Substitutions in a minibinder against SsrA-binding protein

The starting design is a 71-residue minibinder for which the modelling finds no reliable placement on its target, bacterial SsrA-binding protein. All structures and binding effects described here are computed, and none is measured.

Target sequence: MKIIATNRKAYHEYTIFENYTAGIELFGTEVKSARANGVSLDGGYASVNAGQVYLHEINIAPYHSGNIFNHEPKRRRRLLLTKDEIKRLYGKVRERGYTLIPLKFFFSDRGFAKVELALCKGKKTIDKREELKRRAMERQDRIEAKKRTR

Starting design: DQAREELLSEFMQIFFFALENGPDELDENAKAILRKGFDVLPDEEEMKEIHKENPEFFDELREKLKREEQQ

Computed backbone of the complex, before any changes:
Amino acid sequence: MKIIATNRKAYHEYTIFENYTAGIELFGTEVKSARANGVSLDGGYASVNAGQVYLHEINIAPYHSGNIFNHEPKRRRRLLLTKDEIKRLYGKVRERGYTLIPLKFFFSDRGFAKVELALCKGKKTIDKREELKRRAMERQDRIEAKKRTR
Amino acid sequence: DQAREELLSEFMQIFFFALENGPDELDENAKAILRKGFDVLPDEEEMKEIHKENPEFFDELREKLKREEQQ
């Protein structure tokens, strides 16, 4: 395992409950850039949509190899996980407060790009966000109850 | 050219995912990418290399995906 990038802030900001090792679909220029340490995980997160897992907002620096066109550094990228892992992640992210955060970008012993993905909750921000959502839902319920009066 | 490089990179990562976890873990999107790679990329040096390193798995995967497409 050769670690290329670590999301240092995530270890301070989140409580980590589960880790998953995912493959990642990359263009050839992205693989070359990653081998040259051109990856930043800062601000990255993952989503589960229509049975697929996508990695958002990570940066893979452009790689110049004589090609005028290169990858978009922050393009959305598809993650490769088993069917059971995707099903579990989908169920968990529907629960309040969970988010998917990339912790590490690395090359496996066989030389393939992998992302360590964490199922986690924010230590402070998510607690406040859940409280604000609860208050907003209570306010909406009061508005709808008021509409039901005669 | 750029489209071939993109396909090759995606093919390689999905191929090794299937080698590590079994081909039954592939969803339909991944299978479509592999089918296209098997059709378009067989003469690429990277394709020849993985075929040489994993001959039985390569051949079995190609035939599995072809058989499933016909269903």

Each design is built on the current lead, the best sequence so far, and is compared with it. The starting design is the first lead.

1. If E20D/L26Q is engineered into this binder, the target is predicted to find it a looser partner. The pair shortens an acidic side chain in the binder's first helix and makes a hydrophobic residue in the following loop polar. Neither design has a dependable pose, so contacts cannot explain the loss.

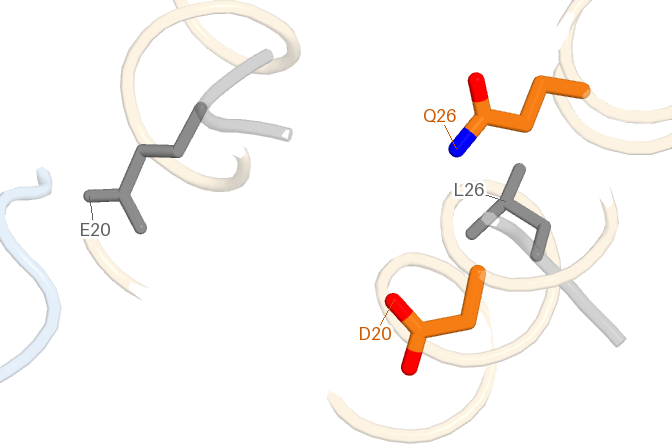
E20D/L26Q, with the old binder laid onto the new pose, old side chains in gray and new in orange; target residues, blue in close-ups, are too distant to be drawn here. Throughout, dashed lines are the polar contacts of just the one model drawn; a bond that most other predictions lack is treated as absent in the text.

2. Here is how the L26D variant fares: it is predicted to bind worse. A charge replaces the loop leucine, and the placement remains unresolved. Both designs that remove binder Leu26 lose ground, which may mean that its hydrophobic side chain is useful, though no contact shows how.

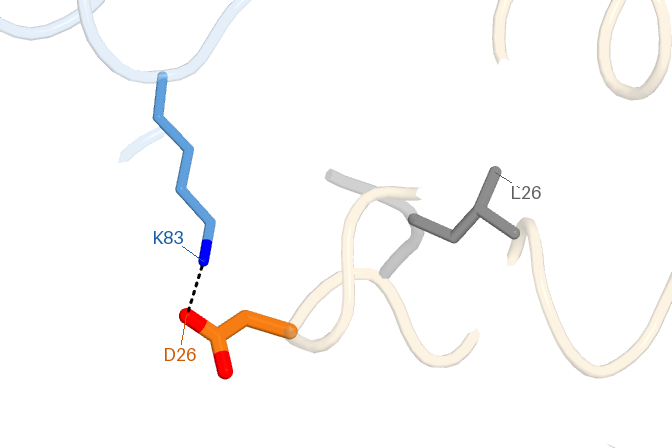
L26D with target Lys83, the old binder laid onto the new pose.

3. With E10H/F17Q in place, the binder is expected to bind the target less readily. The first helix gives up an acid and an aromatic ring together. There is still no settled interface to inspect, and the effects of the two substitutions cannot be separated.

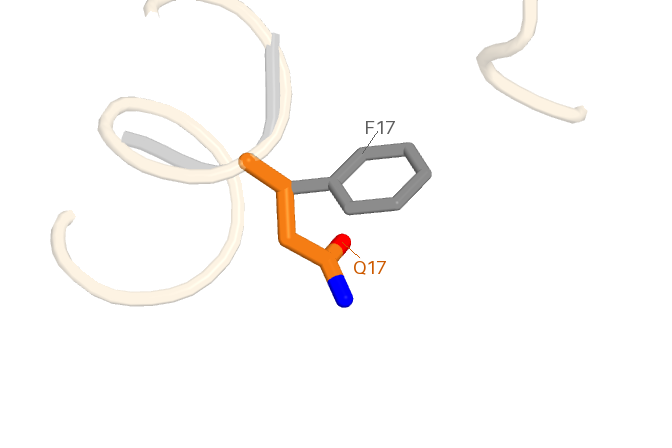
F17Q, with the old binder laid onto the new pose and no target residue near enough to draw.

4. Evaluated N29I/A30S. Predicted verdict: a large gain. The binder now takes a defined pose, with Ile29 in its second helix lying against target Gln52 and Arg78, and neighboring Ser30 hydrogen-bonding to that arginine. Isoleucine can cover the carbon stems of long polar side chains, while serine offers a hydroxyl to their polar ends. Either or both may account for the gain. This design becomes the current lead.

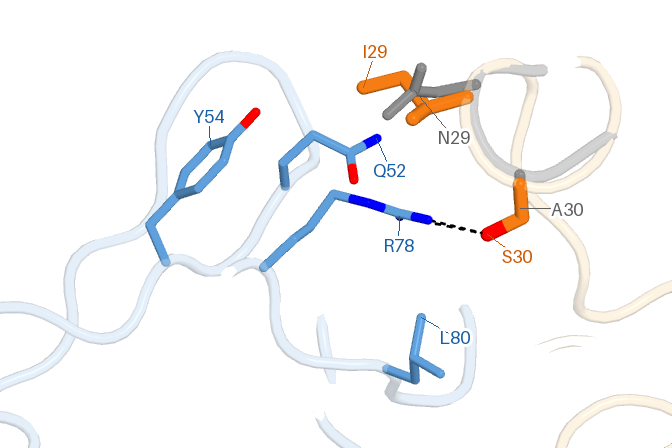
N29I/A30S with target Gln52, Tyr54, Arg78 and Leu80.

5. Our calculations indicate that M12Y/D27L strongly disfavors complex formation. In the current lead, binder Met12 grazes target Phe112, while binder Asp27 in the loop hydrogen-bonds to target Gln52 and forms a salt bridge with Arg78. The variant cannot be placed reliably. Leucine can make neither polar interaction, a plausible cause, although the bulkier tyrosine may also contribute.

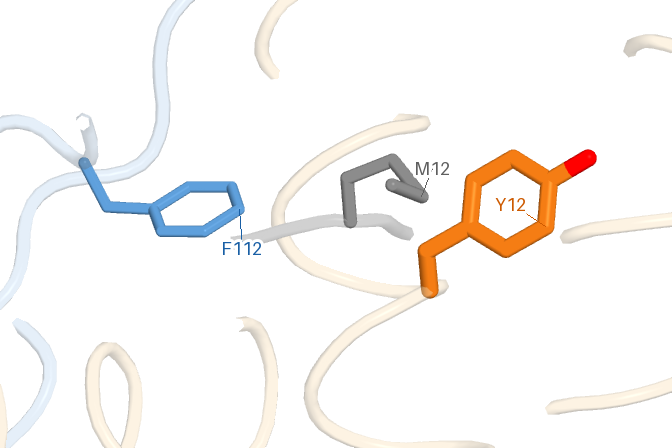
M12Y with target Phe112, the variant laid onto the earlier design's pose.

6. I29V probably impairs binding, according to the model. Valine, one carbon smaller, still meets target Arg78 but loses the packing against Gln52. The longer reach of isoleucine therefore seems useful in its own right, and binder Ile29 stays.

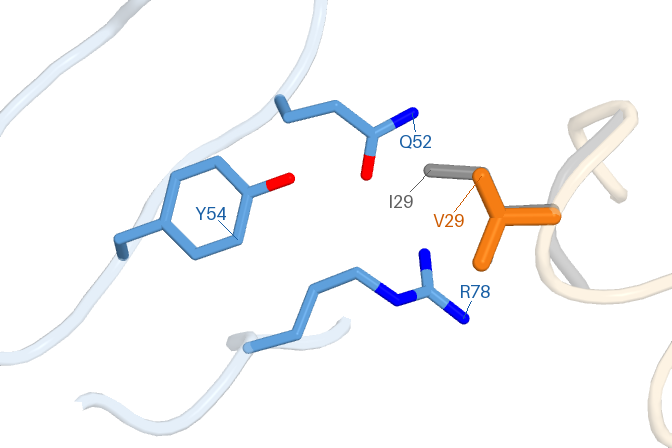
I29V with target Gln52, Tyr54 and Arg78.

7. If F17Y is built into the current lead, the predicted result is a much looser partner. Binder Phe17, in the first helix, rests against target Leu80 and Leu81, and with tyrosine there the defined pose disappears. The only addition is a hydroxyl, so this hydrophobic site may lack either the room or a hydrogen-bond partner for it.

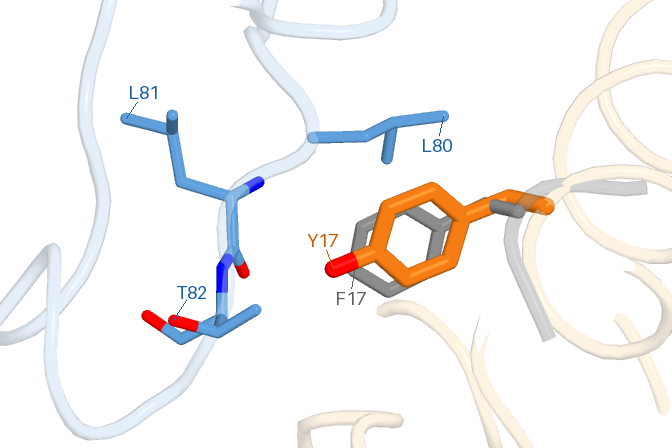
F17Y with target Leu80, Leu81 and Thr82.

8. As for the E6N variant, it is predicted to bind the target better. Binder Glu6, early in the first helix, lies against target Phe27. Asparagine keeps that contact and adds a hydrogen bond to the backbone of target Gly28. A shorter, neutral amide that can both donate and accept hydrogen bonds may suit this loop better than an acid. Asn6 joins Ile29 and Ser30 in the current lead.

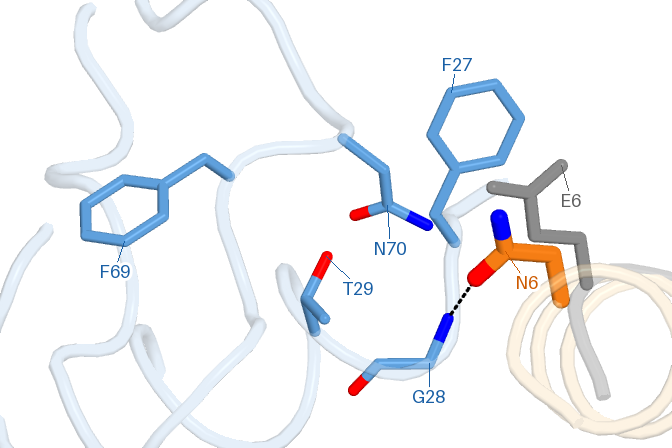
E6N with target Phe27, Gly28, Thr29, Phe69 and Asn70.

9. With Q13W, the modelled binder engages the target far less readily. Binder Gln13, midway along the first helix, lightly brushes target Ile24, Val31, Leu80, Phe112 and Ala113. Although those neighbors are hydrophobic, tryptophan leaves the binder without a convincing pose. Its rigid double ring is probably too large for the space.

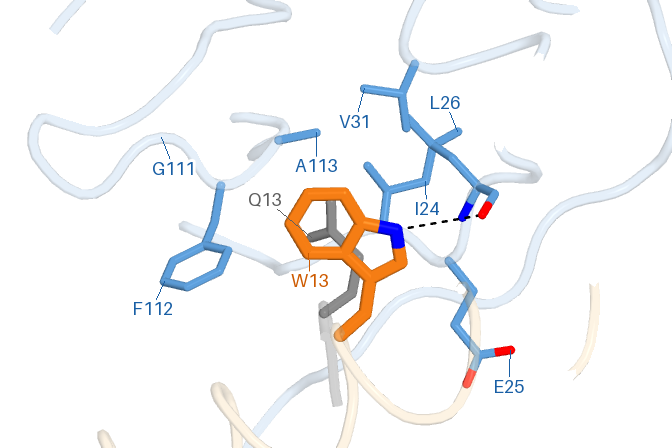
Q13W with target residues including Ile24, Val31, Phe112 and Ala113.

10. Evaluated E25G. Predicted verdict: a loss. Binder Glu25, in the loop, leans on target Thr82 and hydrogen-bonds to the backbone of Lys83. Glycine makes a backbone-to-backbone bond with that lysine, but the packing goes, as does the backbone bond from binder Asp24 to Lys83. Binder Phe17 now reaches target Thr82, while binder Lys31 comes close to the likewise positive Lys83. A more flexible loop and charge repulsion may outweigh the new contact.

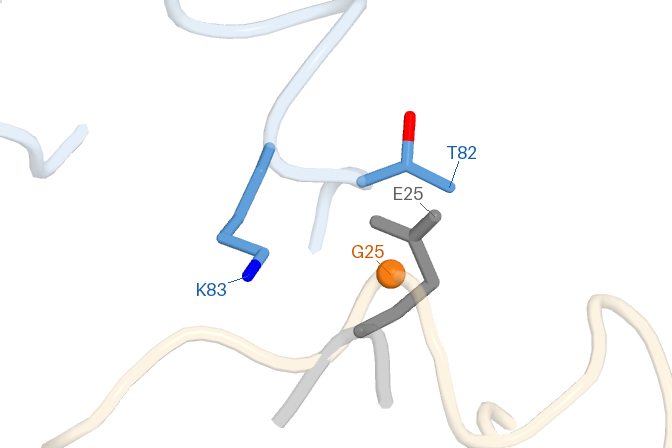
E25G with target Thr82 and Lys83.

11. Our calculations indicate that E20D/I33N disfavors complex formation. Shortening binder Glu20 moves its salt bridge from target Lys114 to Arg110. In the second helix, Ile33 only skims target Glu25 and Arg78, whereas Asn33 hydrogen-bonds to that glutamate. Both new contacts look reasonable, so they do not explain the decline.

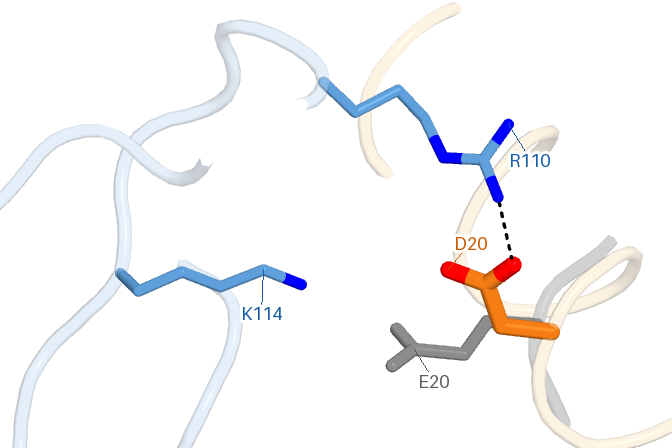
E20D with target Arg110 and Lys114.

12. Q13F is expected to impair binding. Where glutamine makes only light contact, phenylalanine presses against target Glu25, Leu26, Val31, Phe112 and Ala113. Closer packing thus brings no benefit here. Taken with the tryptophan result, this suggests that an aromatic ring crowds the site, though the contacts alone do not establish that.

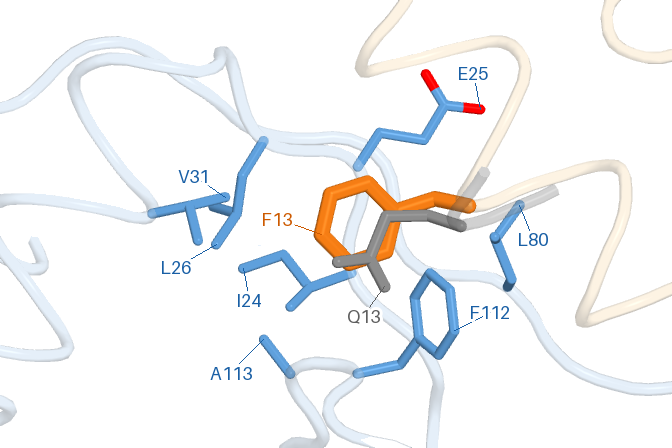
Q13F with target residues including Glu25, Leu26, Val31, Phe112 and Ala113.

13. If E20Y/D24W is introduced, the target is predicted to find the binder a far looser partner. In the current lead, binder Glu20 pairs with target Lys114, and binder Asp24 makes a backbone hydrogen bond to target Lys83. With both acids replaced by large aromatics, no trustworthy pose remains. The missing charge pair, a distorted loop or both could be responsible.

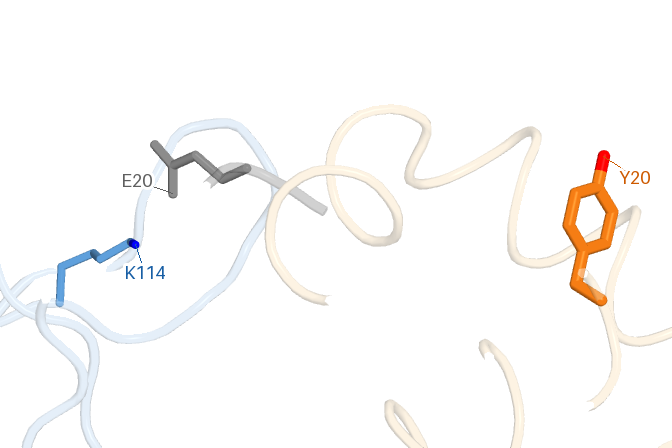
E20Y with target Lys114, the variant laid onto the earlier design's pose.

14. Here is where N6E/Q13E stands: its computed binding is much worse. The restored binder Glu6 contacts target Phe27 and Phe69 but lacks the bond to Gly28, and binder Glu13 settles against target Phe112. Design 8 already favors asparagine at position 6. The larger change here suggests an added cost from placing a charge among the hydrophobic neighbors of position 13.

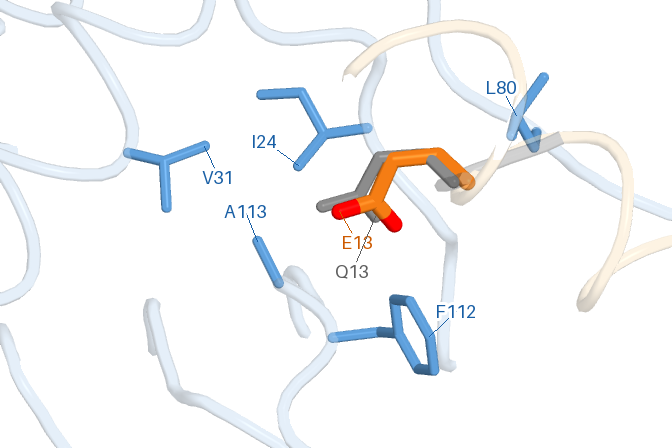
Q13E with target Ile24, Val31, Leu80, Phe112 and Ala113.

15. With E10I, the binder is predicted to bind more readily. Binder Glu10, in the first helix, sits near target Glu25, putting negative charges side by side. Isoleucine instead packs against that glutamate and target Phe27. Relief of repulsion and added nonpolar contact probably both help. Ile10 is carried into the current lead.

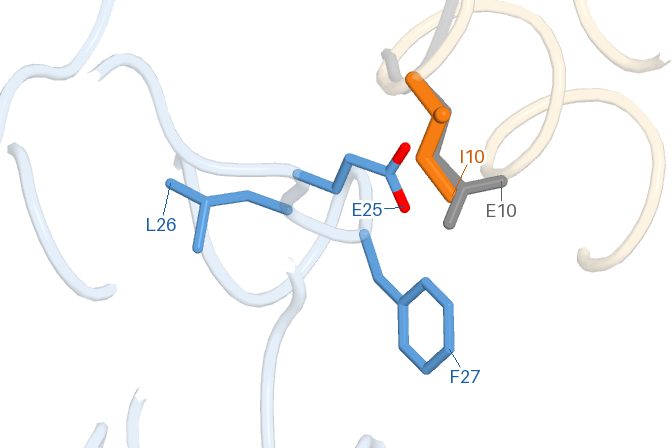
E10I with target Glu25, Leu26 and Phe27.

16. E20A/I33V is expected to impair binding severely. Binder position 20 loses its salt bridge to target Lys114, and position 33 loses its faint contact with target Glu25 and Arg78. Neither smaller residue keeps a consistent hold on the target. The salt bridge looks like the greater loss, but neither substitution is tested alone.

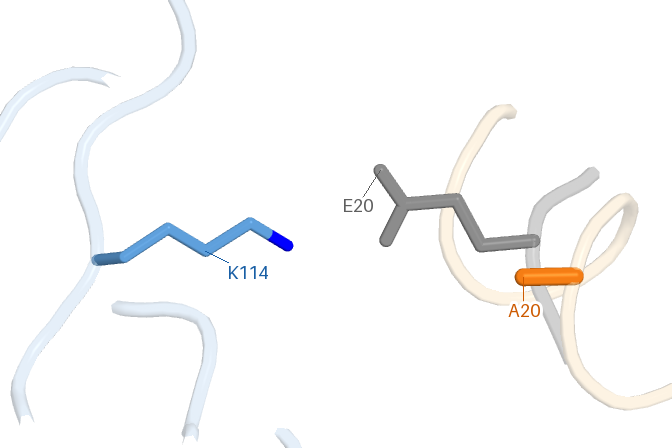
E20A with target Lys114.

The best design overall is design 15, which carries E6N/E10I/N29I/A30S. It has a confidently modelled interface and is predicted to bind far better than the start.

Final design: DQARENLLSIFMQIFFFALENGPDELDEISKAILRKGFDVLPDEEEMKEIHKENPEFFDELREKLKREEQQ

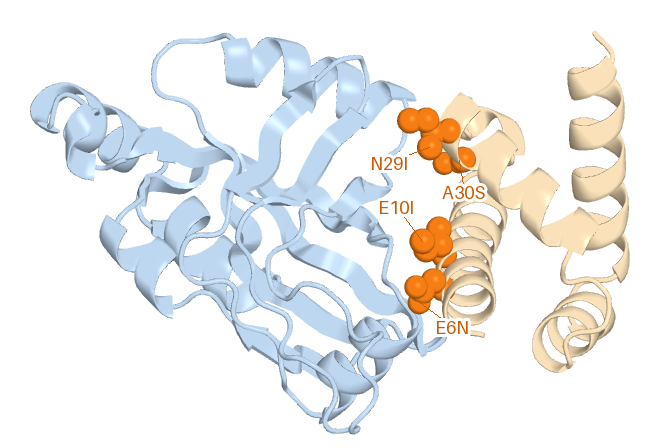
The whole final complex, with the target in pale blue, the binder in pale orange and the side chains of E6N/E10I/N29I/A30S as orange spheres.

The predictions favor a binder whose first helix covers the target's hydrophobic surface. Binder Asn6, Ser9 and Ile10 gather around target Phe27, with Ser9 also bonding to the backbone of target Leu26. A neutral amide is preferred to glutamate at position 6, although its bond to target Gly28 does not appear in the final model, and a nonpolar side chain is preferred at position 10. Binder Met12, Gln13 and Phe16 meet target Phe112, while binder Ile14 and Phe17 cover target Leu80. Position 17 favors phenylalanine over tyrosine, and position 13 favors the modest, uncharged glutamine over every replacement tried.

Beyond that patch, the favored contacts are more polar. Binder Glu20 pairs with target Lys114, though this position is only ever changed alongside another. In the binder's loop, Asp24 and Glu25 hold target Lys83 through hydrogen bonds involving the backbone. Target Gln52 and Arg78 are served by an acid at binder position 27, an isoleucine at 29 and a small hydroxyl at 30.

The predictions argue against an acid facing target Glu25, aromatic bulk or probably a negative charge at binder position 13, a ring hydroxyl at 17, glycine at 25 and a shorter side chain at 29. They also suggest keeping the acids that pair with target Arg78 and Lys114.